Side-chain substitutions in a minibinder against a DUF551 protein

The target is a DUF551 domain-containing protein from Bacteroidales: MKQTVEEAAKQGAEGYNIVGQNIYKSGFIVGANWRINSVWHKTKDEVPQAHGEYENEHYPQIPCLVYGKLSTGTGYGVRYWNVTEQCWDDEECDDYECSKDAIDEWAYLDDLISTEE

The starting design is a minibinder of 72 residues: SHFKERFRKKLQTQSMMTLFYLFFYVFAYFFADYEADIFGRKIDVGNLTEDDLRKMSKDEIIELILNIFFDN

Folding the sequences together gives this model.
């Protein structure tokens, strides 16, 4: 990781008053740690599955935030798990990117947002 | 492609507080060195302050998030 959670929280809190900075940093750190620990999957244990709007698609391509050996270099990026071909498609979702095992960890893009119903 | 527009619609339903949380959780944590291009303006994500975000509209914040996820 390029930056620790604590460093990001401190940076994000700058510009608030003292009370707001403390609440903001505490909430940011707790929220960030919870999301990091609860949404990431190891590719060796499981691959993405068609879910929600993707369950009924003929050729599901599941948008994920991934970490691994990408054509853009080892690191993070948005890539699409191709359920039919069992591989990762590129950031434009129109060509092959890499094999399953090139990606170490992944998270569903939909799990990174919160939608109130 | 149409994935970006699907995600834009999901972001448009979020409160400003949720968008601020998403910004700091994902973008500052994973993309601290990223430079975004928002309506012709270059933005260094790691240097954004509360005052900077307060000056941005909801649409500008959504475009920042989309830029980081889909235009990198």
């Amino acid at each position: 990781m390029k930056q620790t959670v604590e460093e990001a929280a401190k940076q994000g809190a700058e510009g608030y008053n003292i009370v707001g900075q403390n609440i903001y940093k505490s909430g940011f750190i707790v929220g960030a740690n919870w999301r990091i620990n609860s949404v990431w999957h190891k590719t060796k244990d499981e691959v993405p599955q068609a879910h929600g709007e993707y369950e009924n698609e003929h050729y599901p391509q599941i948008p994920c935030l991934v970490y691994g050996k990408l054509s853009t270099g080892t690191g993070y990026g948005v890539r699409y798990w191709n359920v039919t071909e069992q591989c990762w498609d590129d950031e434009e979702c129109d060509d092959y990117e890499c094999s399953k095992d090139a990606i170490d960890e992944w998270a569903y893009l939909d799990d990174l947002i919160s939608t109130e119903e | 492609s149409h994935f970006k527009e699907r995600f834009r619609k999901k972001l448009q339903t979020q409160s400003m507080m949720t968008l601020f949380y998403l910004f700091f959780y994902v973008f500052a944590y994973f993309f601290a060195d990223y430079e975004a291009d928002i309506f012709g303006r270059k933005i260094d994500v790691g240097n954004l302050t509360e005052d900077d975000l307060r000056k941005m509209s909801k649409d500008e914040i959504i475009e920042l998030i989309l830029n980081i996820f889909f235009d990198n």

The site combines a hydrophobic surface with an acidic patch. On binder helix 1, F3 rests against target Y80 and C93, and F7 against target L109 and I113, while R6 and K10 form salt bridges with the target's E53, E57 and D110 patch. Binder helix 2 sets L22 on target L112, Y25 on target I36, and F30 among target W40, L65 and Y76. Nothing here is measured: all structures and effects on binding are model predictions. Each mutant is built on and compared with the baseline, the best design so far, and every substitution is in the binder.

F69->Y is predicted to destabilize the complex. In binder helix 4, F69 lies against target V78 and L109, whereas the mutant has no reliable docked position. Tyrosine adds only a hydroxyl, so a likely cause is the cost of burying a polar group against side chains that cannot hydrogen bond with it.

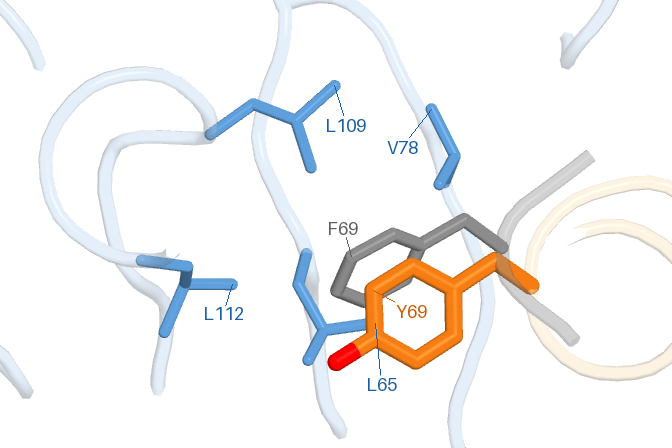
F69->Y, with the old side chain in gray, the new one in orange, and target V78, L109 and L112 in blue. In every panel, a dashed line is a polar contact in that particular model; the text follows the consensus of the predictions, so the two can differ.

The pair L11->K + E50->Q underperforms in silico. L11 in binder helix 1 only grazes target I113, and E50 in helix 3 has no lasting contact. The mutant cannot be placed with confidence. Both substitutions make the binder more positive, but their effects cannot be separated.

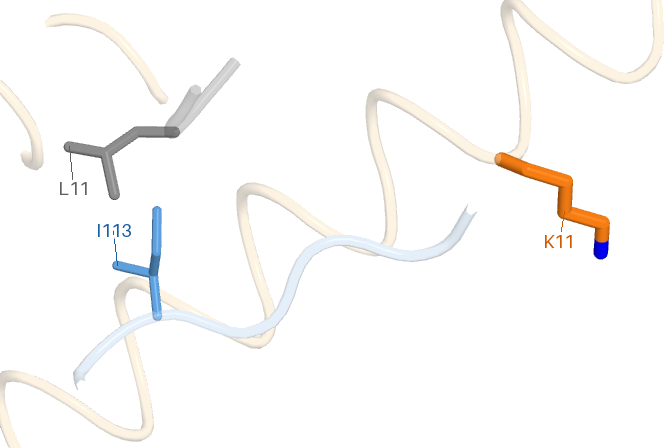
L11->K near target I113, with the mutant laid onto the earlier pose.

A28->I is computed to be unfavorable. A28 in binder helix 2 does not consistently touch the target, yet the mutant's binding mode is uncertain. Isoleucine is larger and branches close to the backbone, so it may crowd its neighbors or strain the helix.

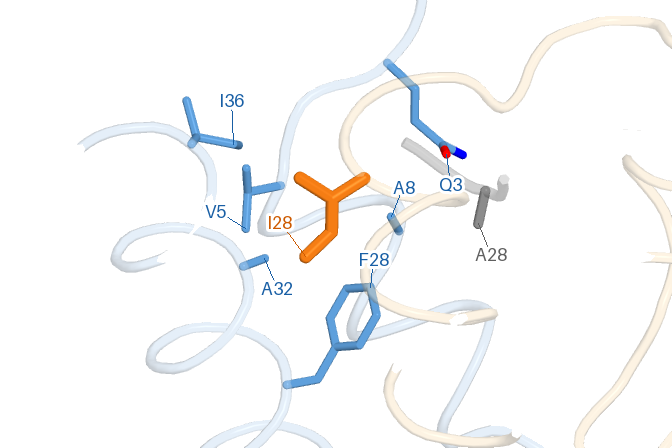
A28->I laid onto the earlier pose, with target F28, A32 and I36.

On its own, E50->N is predicted to impair binding. Binder E50 has no steady partner on the target and the mutant yields no trustworthy pose, so contacts do not explain the result. Asparagine is generally a poorer helix former than glutamate, which may matter in helix 3.

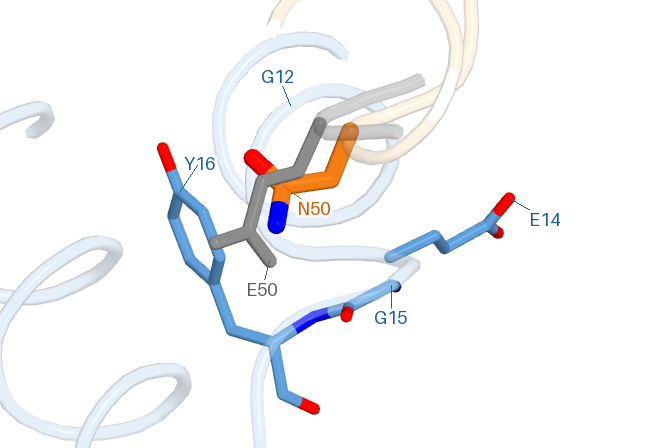
E50->N laid onto the earlier pose, with target E14, G15 and Y16.

Y29->L is predicted to stabilize the complex greatly. The tyrosine in binder helix 2 has no steady contact, while leucine settles against target Y76. The binder also shifts, bringing its Y21 onto target F28 and its F30 onto target G77. A smaller aliphatic side chain plausibly lets the whole helix seat better. This mutant becomes the baseline.

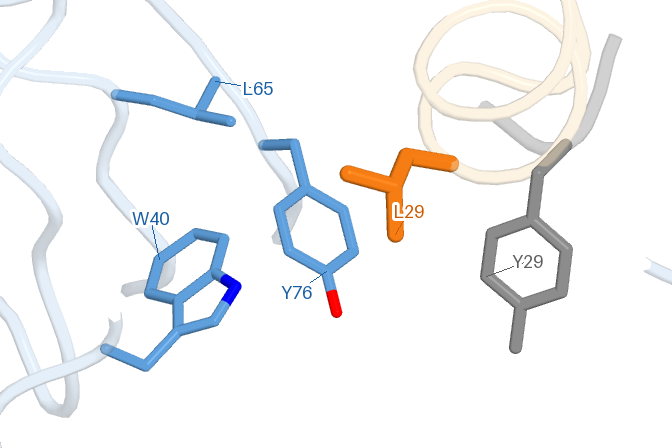
Y29->L with target W40, L65 and Y76, the old binder laid onto the new pose.

Y25->F underperforms in silico by a wide margin. In the baseline, binder Y25 leans on target I36 and hydrogen bonds to target W40. Phenylalanine cannot make that bond, and in the altered pose it only brushes target W40, L65 and L112. The hydroxyl appears to anchor the ring, having the polar partner that one at binder position 69 probably lacks.

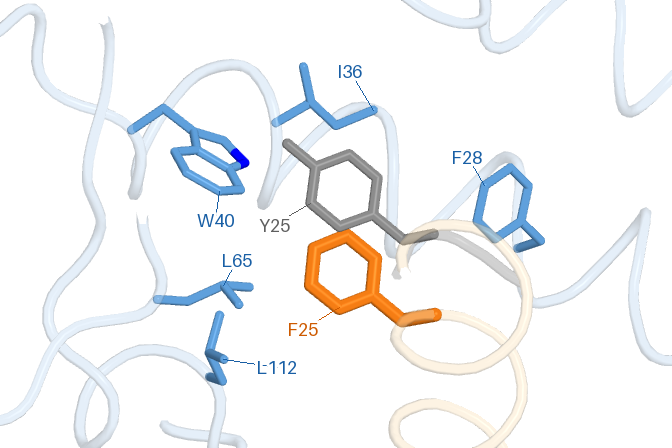
Y25->F among target I36, W40, L65 and L112.

With K10->R, binding is predicted to be impaired. Binder K10 forms salt bridges with both target E53 and D110. Arginine keeps the bridge to D110 and the packing against target D110 and I113, but loses E53 as the binder moves. The charge is unchanged, which suggests that lysine's compact tip fits better between the two acids.

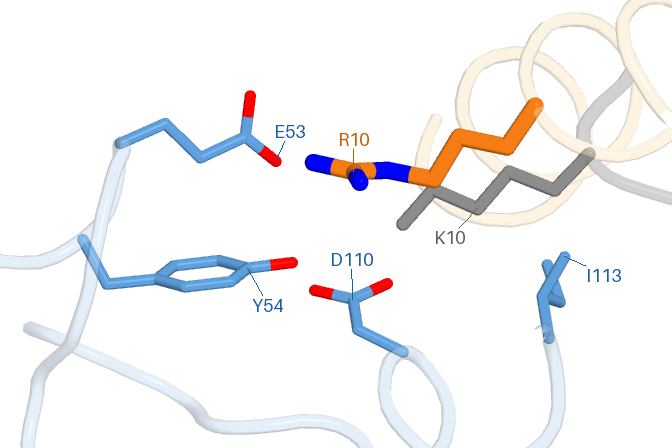
K10->R with target E53, D110 and I113.

F31->Q is computed to be favorable. This binder loop residue touches target L65 and Y76 in the starting design, but lies against target K2 in the current baseline. Glutamine makes no persistent contact, and the pose adjusts so that binder F24 meets target V19. A polar residue may suit a loop position that has left the hydrophobic patch. The substitution joins Y29->L in the baseline.

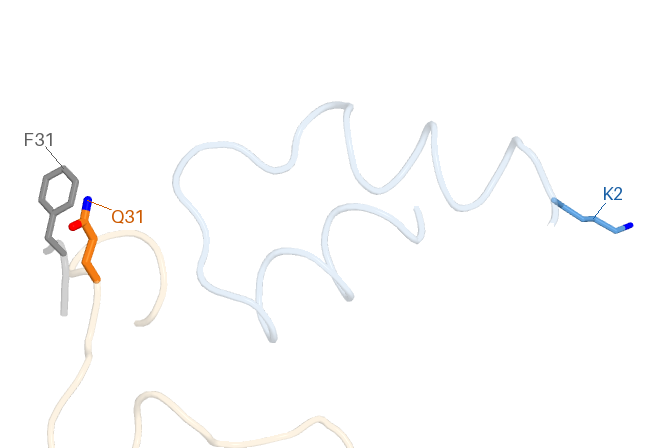
F31->Q beside target K2.

L29->F is predicted to destabilize the complex severely. Phenylalanine keeps leucine's contact with target Y76 and also reaches target W40, but the binder is displaced. Both aromatic residues tried here fare much worse than leucine, so a ring is probably too bulky for the preferred seating of helix 2.

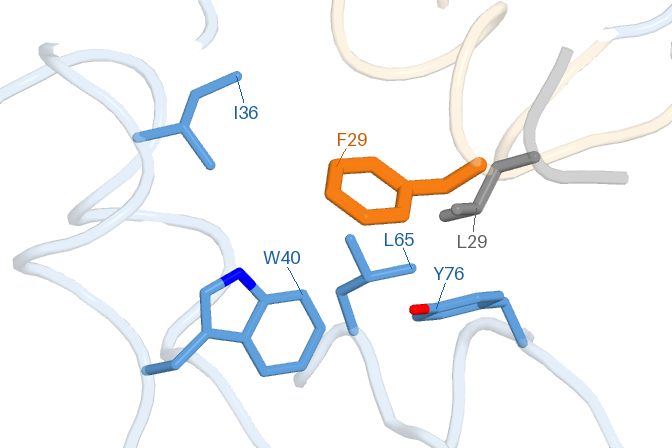
L29->F with target W40, L65 and Y76.

The F7->Y mutant underperforms in silico. Tyrosine retains the contacts with target L109 and I113, adds target P63, and hydrogen bonds to target D110. Binder helix 1 rearranges around it: F3 and R6 gain contacts with target Y54, but R6 loses its salt bridge to target E57 and K10 its packing against target D110. Binder Q14 also slips off target I113. The new hydrogen bond seems not to repay the disturbance.

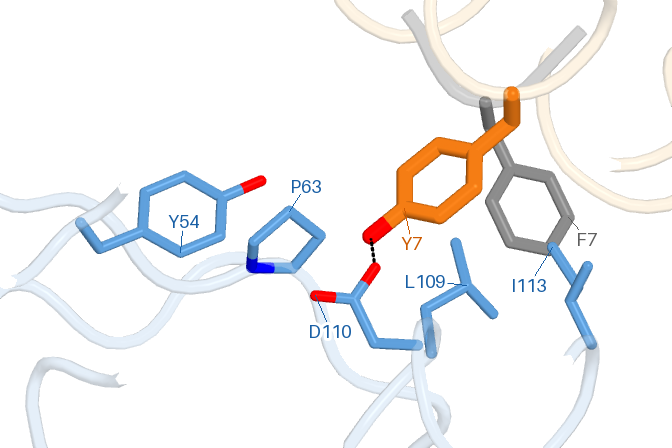
F7->Y with target P63, L109, D110 and I113.

Combining F7->Y + F24->L is predicted to impair binding. Binder Y7 again bonds to target D110, R6 again loses target E57, and K10 stops packing against target D110 and I113. In helix 2, position 24 trades target V19 for target I29. The recurring losses suggest the same problem in helix 1, which the leucine does not overcome.

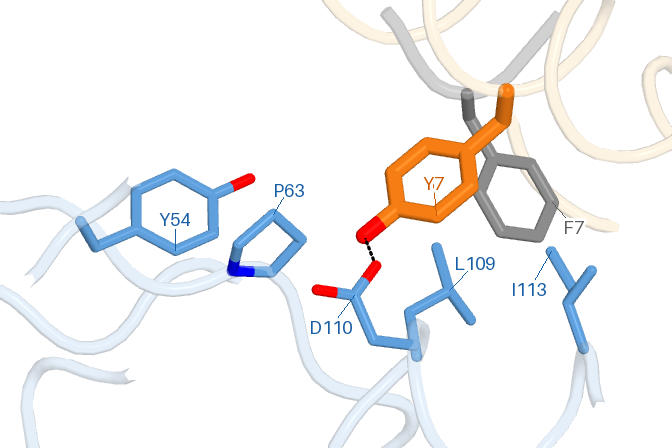
F7->Y in the double mutant, with target P63, L109, D110 and I113.

L29->K is computed to be unfavorable. Lysine still lies along target Y76 and adds a hydrogen bond to it. As the pose changes, binder F70 gains target L109 and binder F24 loses target V19. A flexible chain may imitate leucine better than a ring does, which would explain a milder penalty than phenylalanine's, although its charge is probably costly on this hydrophobic surface.

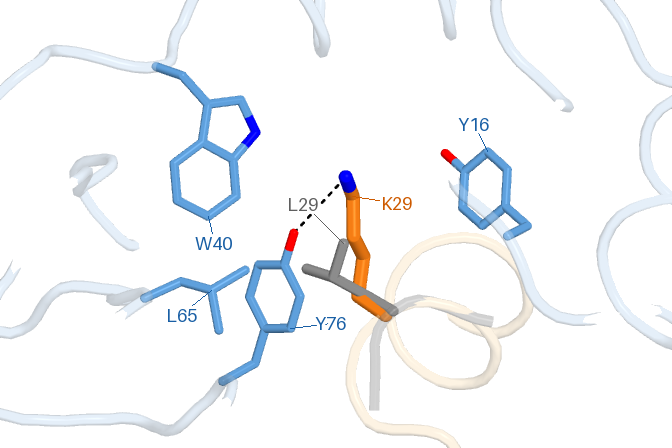
L29->K with target W40, L65 and Y76.

Together, F27->R + F69->L are predicted to improve binding. Position 27 in binder helix 2 has no stable contact before or after. Binder L69 keeps target V78 but releases target L109, which the neighboring binder F70 takes up. In the shifted pose, binder Y21 also touches and hydrogen bonds to target N33. Leucine may allow a closer fit and arginine may suit solvent exposure, but neither substitution is tested alone. Both enter the baseline.

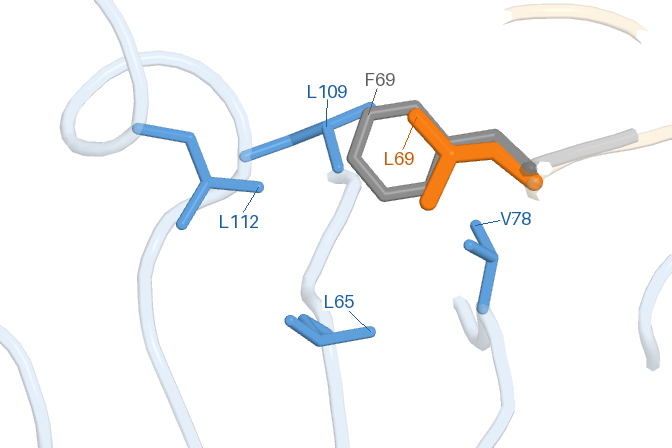
F69->L with target V78, L109 and L112.

F24->L by itself leaves predicted binding about the same. In this baseline, binder F24 no longer has a regular partner. Leucine picks up target I23, while binder Y21 loses its hold on target N33 and I36. The gain and losses may roughly cancel, and the baseline keeps F24.

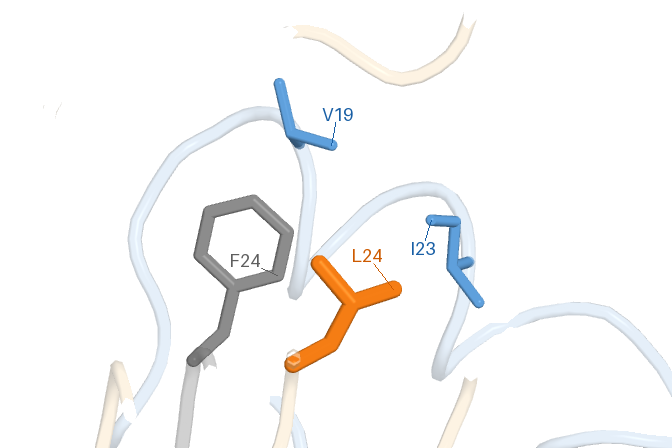
F24->L near target V19 and I23.

L22->K is predicted to destabilize the complex. Binder L22 makes a hydrophobic contact with target L112, which lysine replaces with hydrogen bonds to that residue's backbone and to target S114. Binder F7 and Y25 move onto L112, but binder M17 leaves target F28 and binder Y21 leaves target N33. Hydrogen bonds that compete with water are probably a poor exchange for leucine's packing.

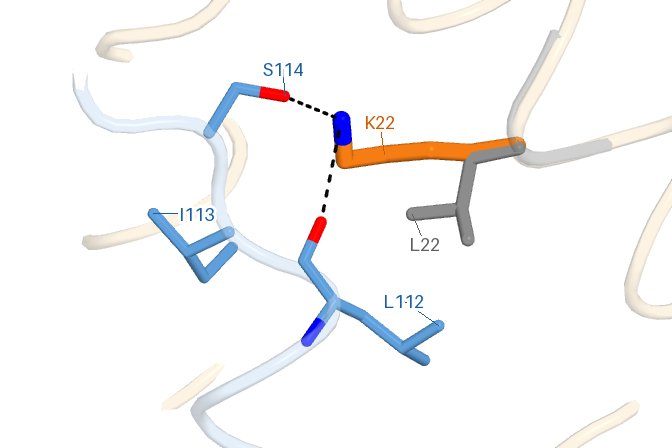
L22->K with target L112, I113 and S114, the old binder laid onto the new pose.

Q14->M + L29->P is computed to be highly unfavorable. In the baseline, binder loop residue Q14 hydrogen bonds to the backbone of target S114, and L29 sits against target Y76. No dependable pose emerges for the mutant. Methionine's side chain cannot reproduce that bond, and proline tends to disrupt helices, so either or both could be responsible.

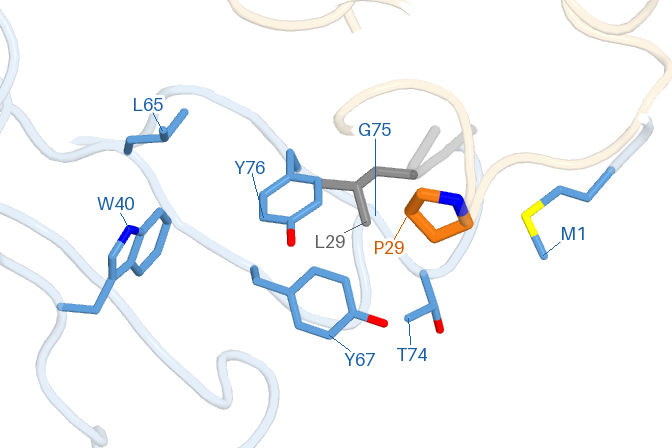
L29->P with target W40, L65 and Y76.

T13->K is essentially neutral in silico. The threonine in binder helix 1 only skims target E117, and lysine likewise skims target E116, without a salt bridge. Binder M17 loses target F28 and binder Y21 its hydrogen bond to target N33, at little apparent net cost. Merely placing a positive charge near acids seems insufficient, and T13 stays.

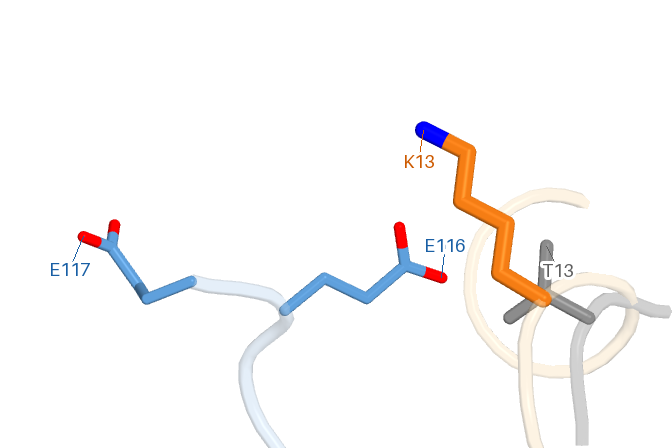
T13->K beside target E116 and E117.

The L22->F mutant underperforms the baseline in silico. The ring keeps target L112 and extends to target I113, but the binder shifts. Its F3 loses target C93, and its Y21 loses target A32 and the hydrogen bond to target N33. Extra bulk here appears to buy local contact at the expense of the wider fit.

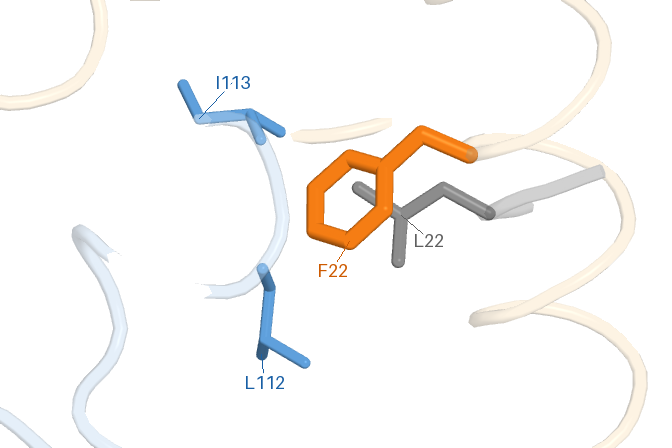
L22->F with target L112 and I113.

The best design overall carries F27->R + Y29->L + F31->Q + F69->L. It has a confidently modelled interface and far outperforms the starting design in silico. Its sequence is: SHFKERFRKKLQTQSMMTLFYLFFYVRALFQADYEADIFGRKIDVGNLTEDDLRKMSKDEIIELILNILFDN

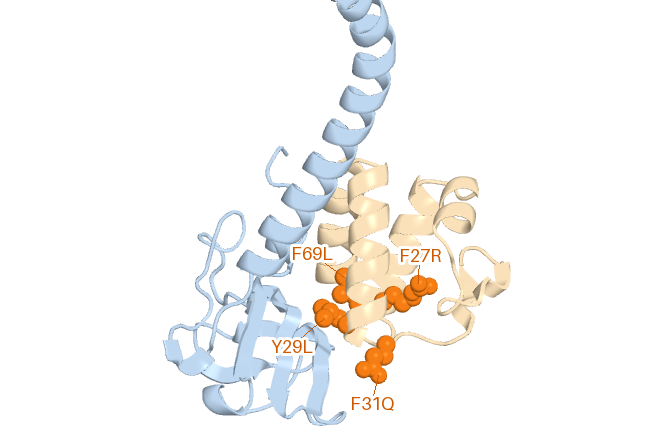
The final complex, with the target in pale blue, the binder in pale orange, and side chains that differ from the start as orange spheres.

The predictions favor a binder that covers this target's hydrophobic surface with well-sized side chains and matches its acidic patch. On binder helix 1, that means F3 against target Y54, P63, Y80 and C93, and phenylalanine rather than tyrosine at 7 against target L109 and I113. Binder R6 pairs with target E53 and E57, and lysine is preferred to arginine at 10 for bridging target E53 and D110. In the following loop, binder Q14 supplies a hydrogen bond to the backbone of target S114.

On binder helix 2, the strongest computed preferences are for tyrosine at 25, bonded to target W40, and leucine at 29, against target Y76. Leucine also suits position 22, on target L112. Binder M17, Y21 and F30 extend this face, though none is varied here. On helix 4, L69 and F70 cover target V78 and L109. Binder positions 27 and 31 end up without steady contacts and accept polar side chains.

The predictions disfavor aromatic rings or lysine at binder positions 22 and 29, an added hydroxyl at 7 or 69, isoleucine at 28 and asparagine at 50, and proline within helix 2 is suspect. A new contact is best judged by what happens across the whole interface, since several mutants gain one and are still predicted to bind less well.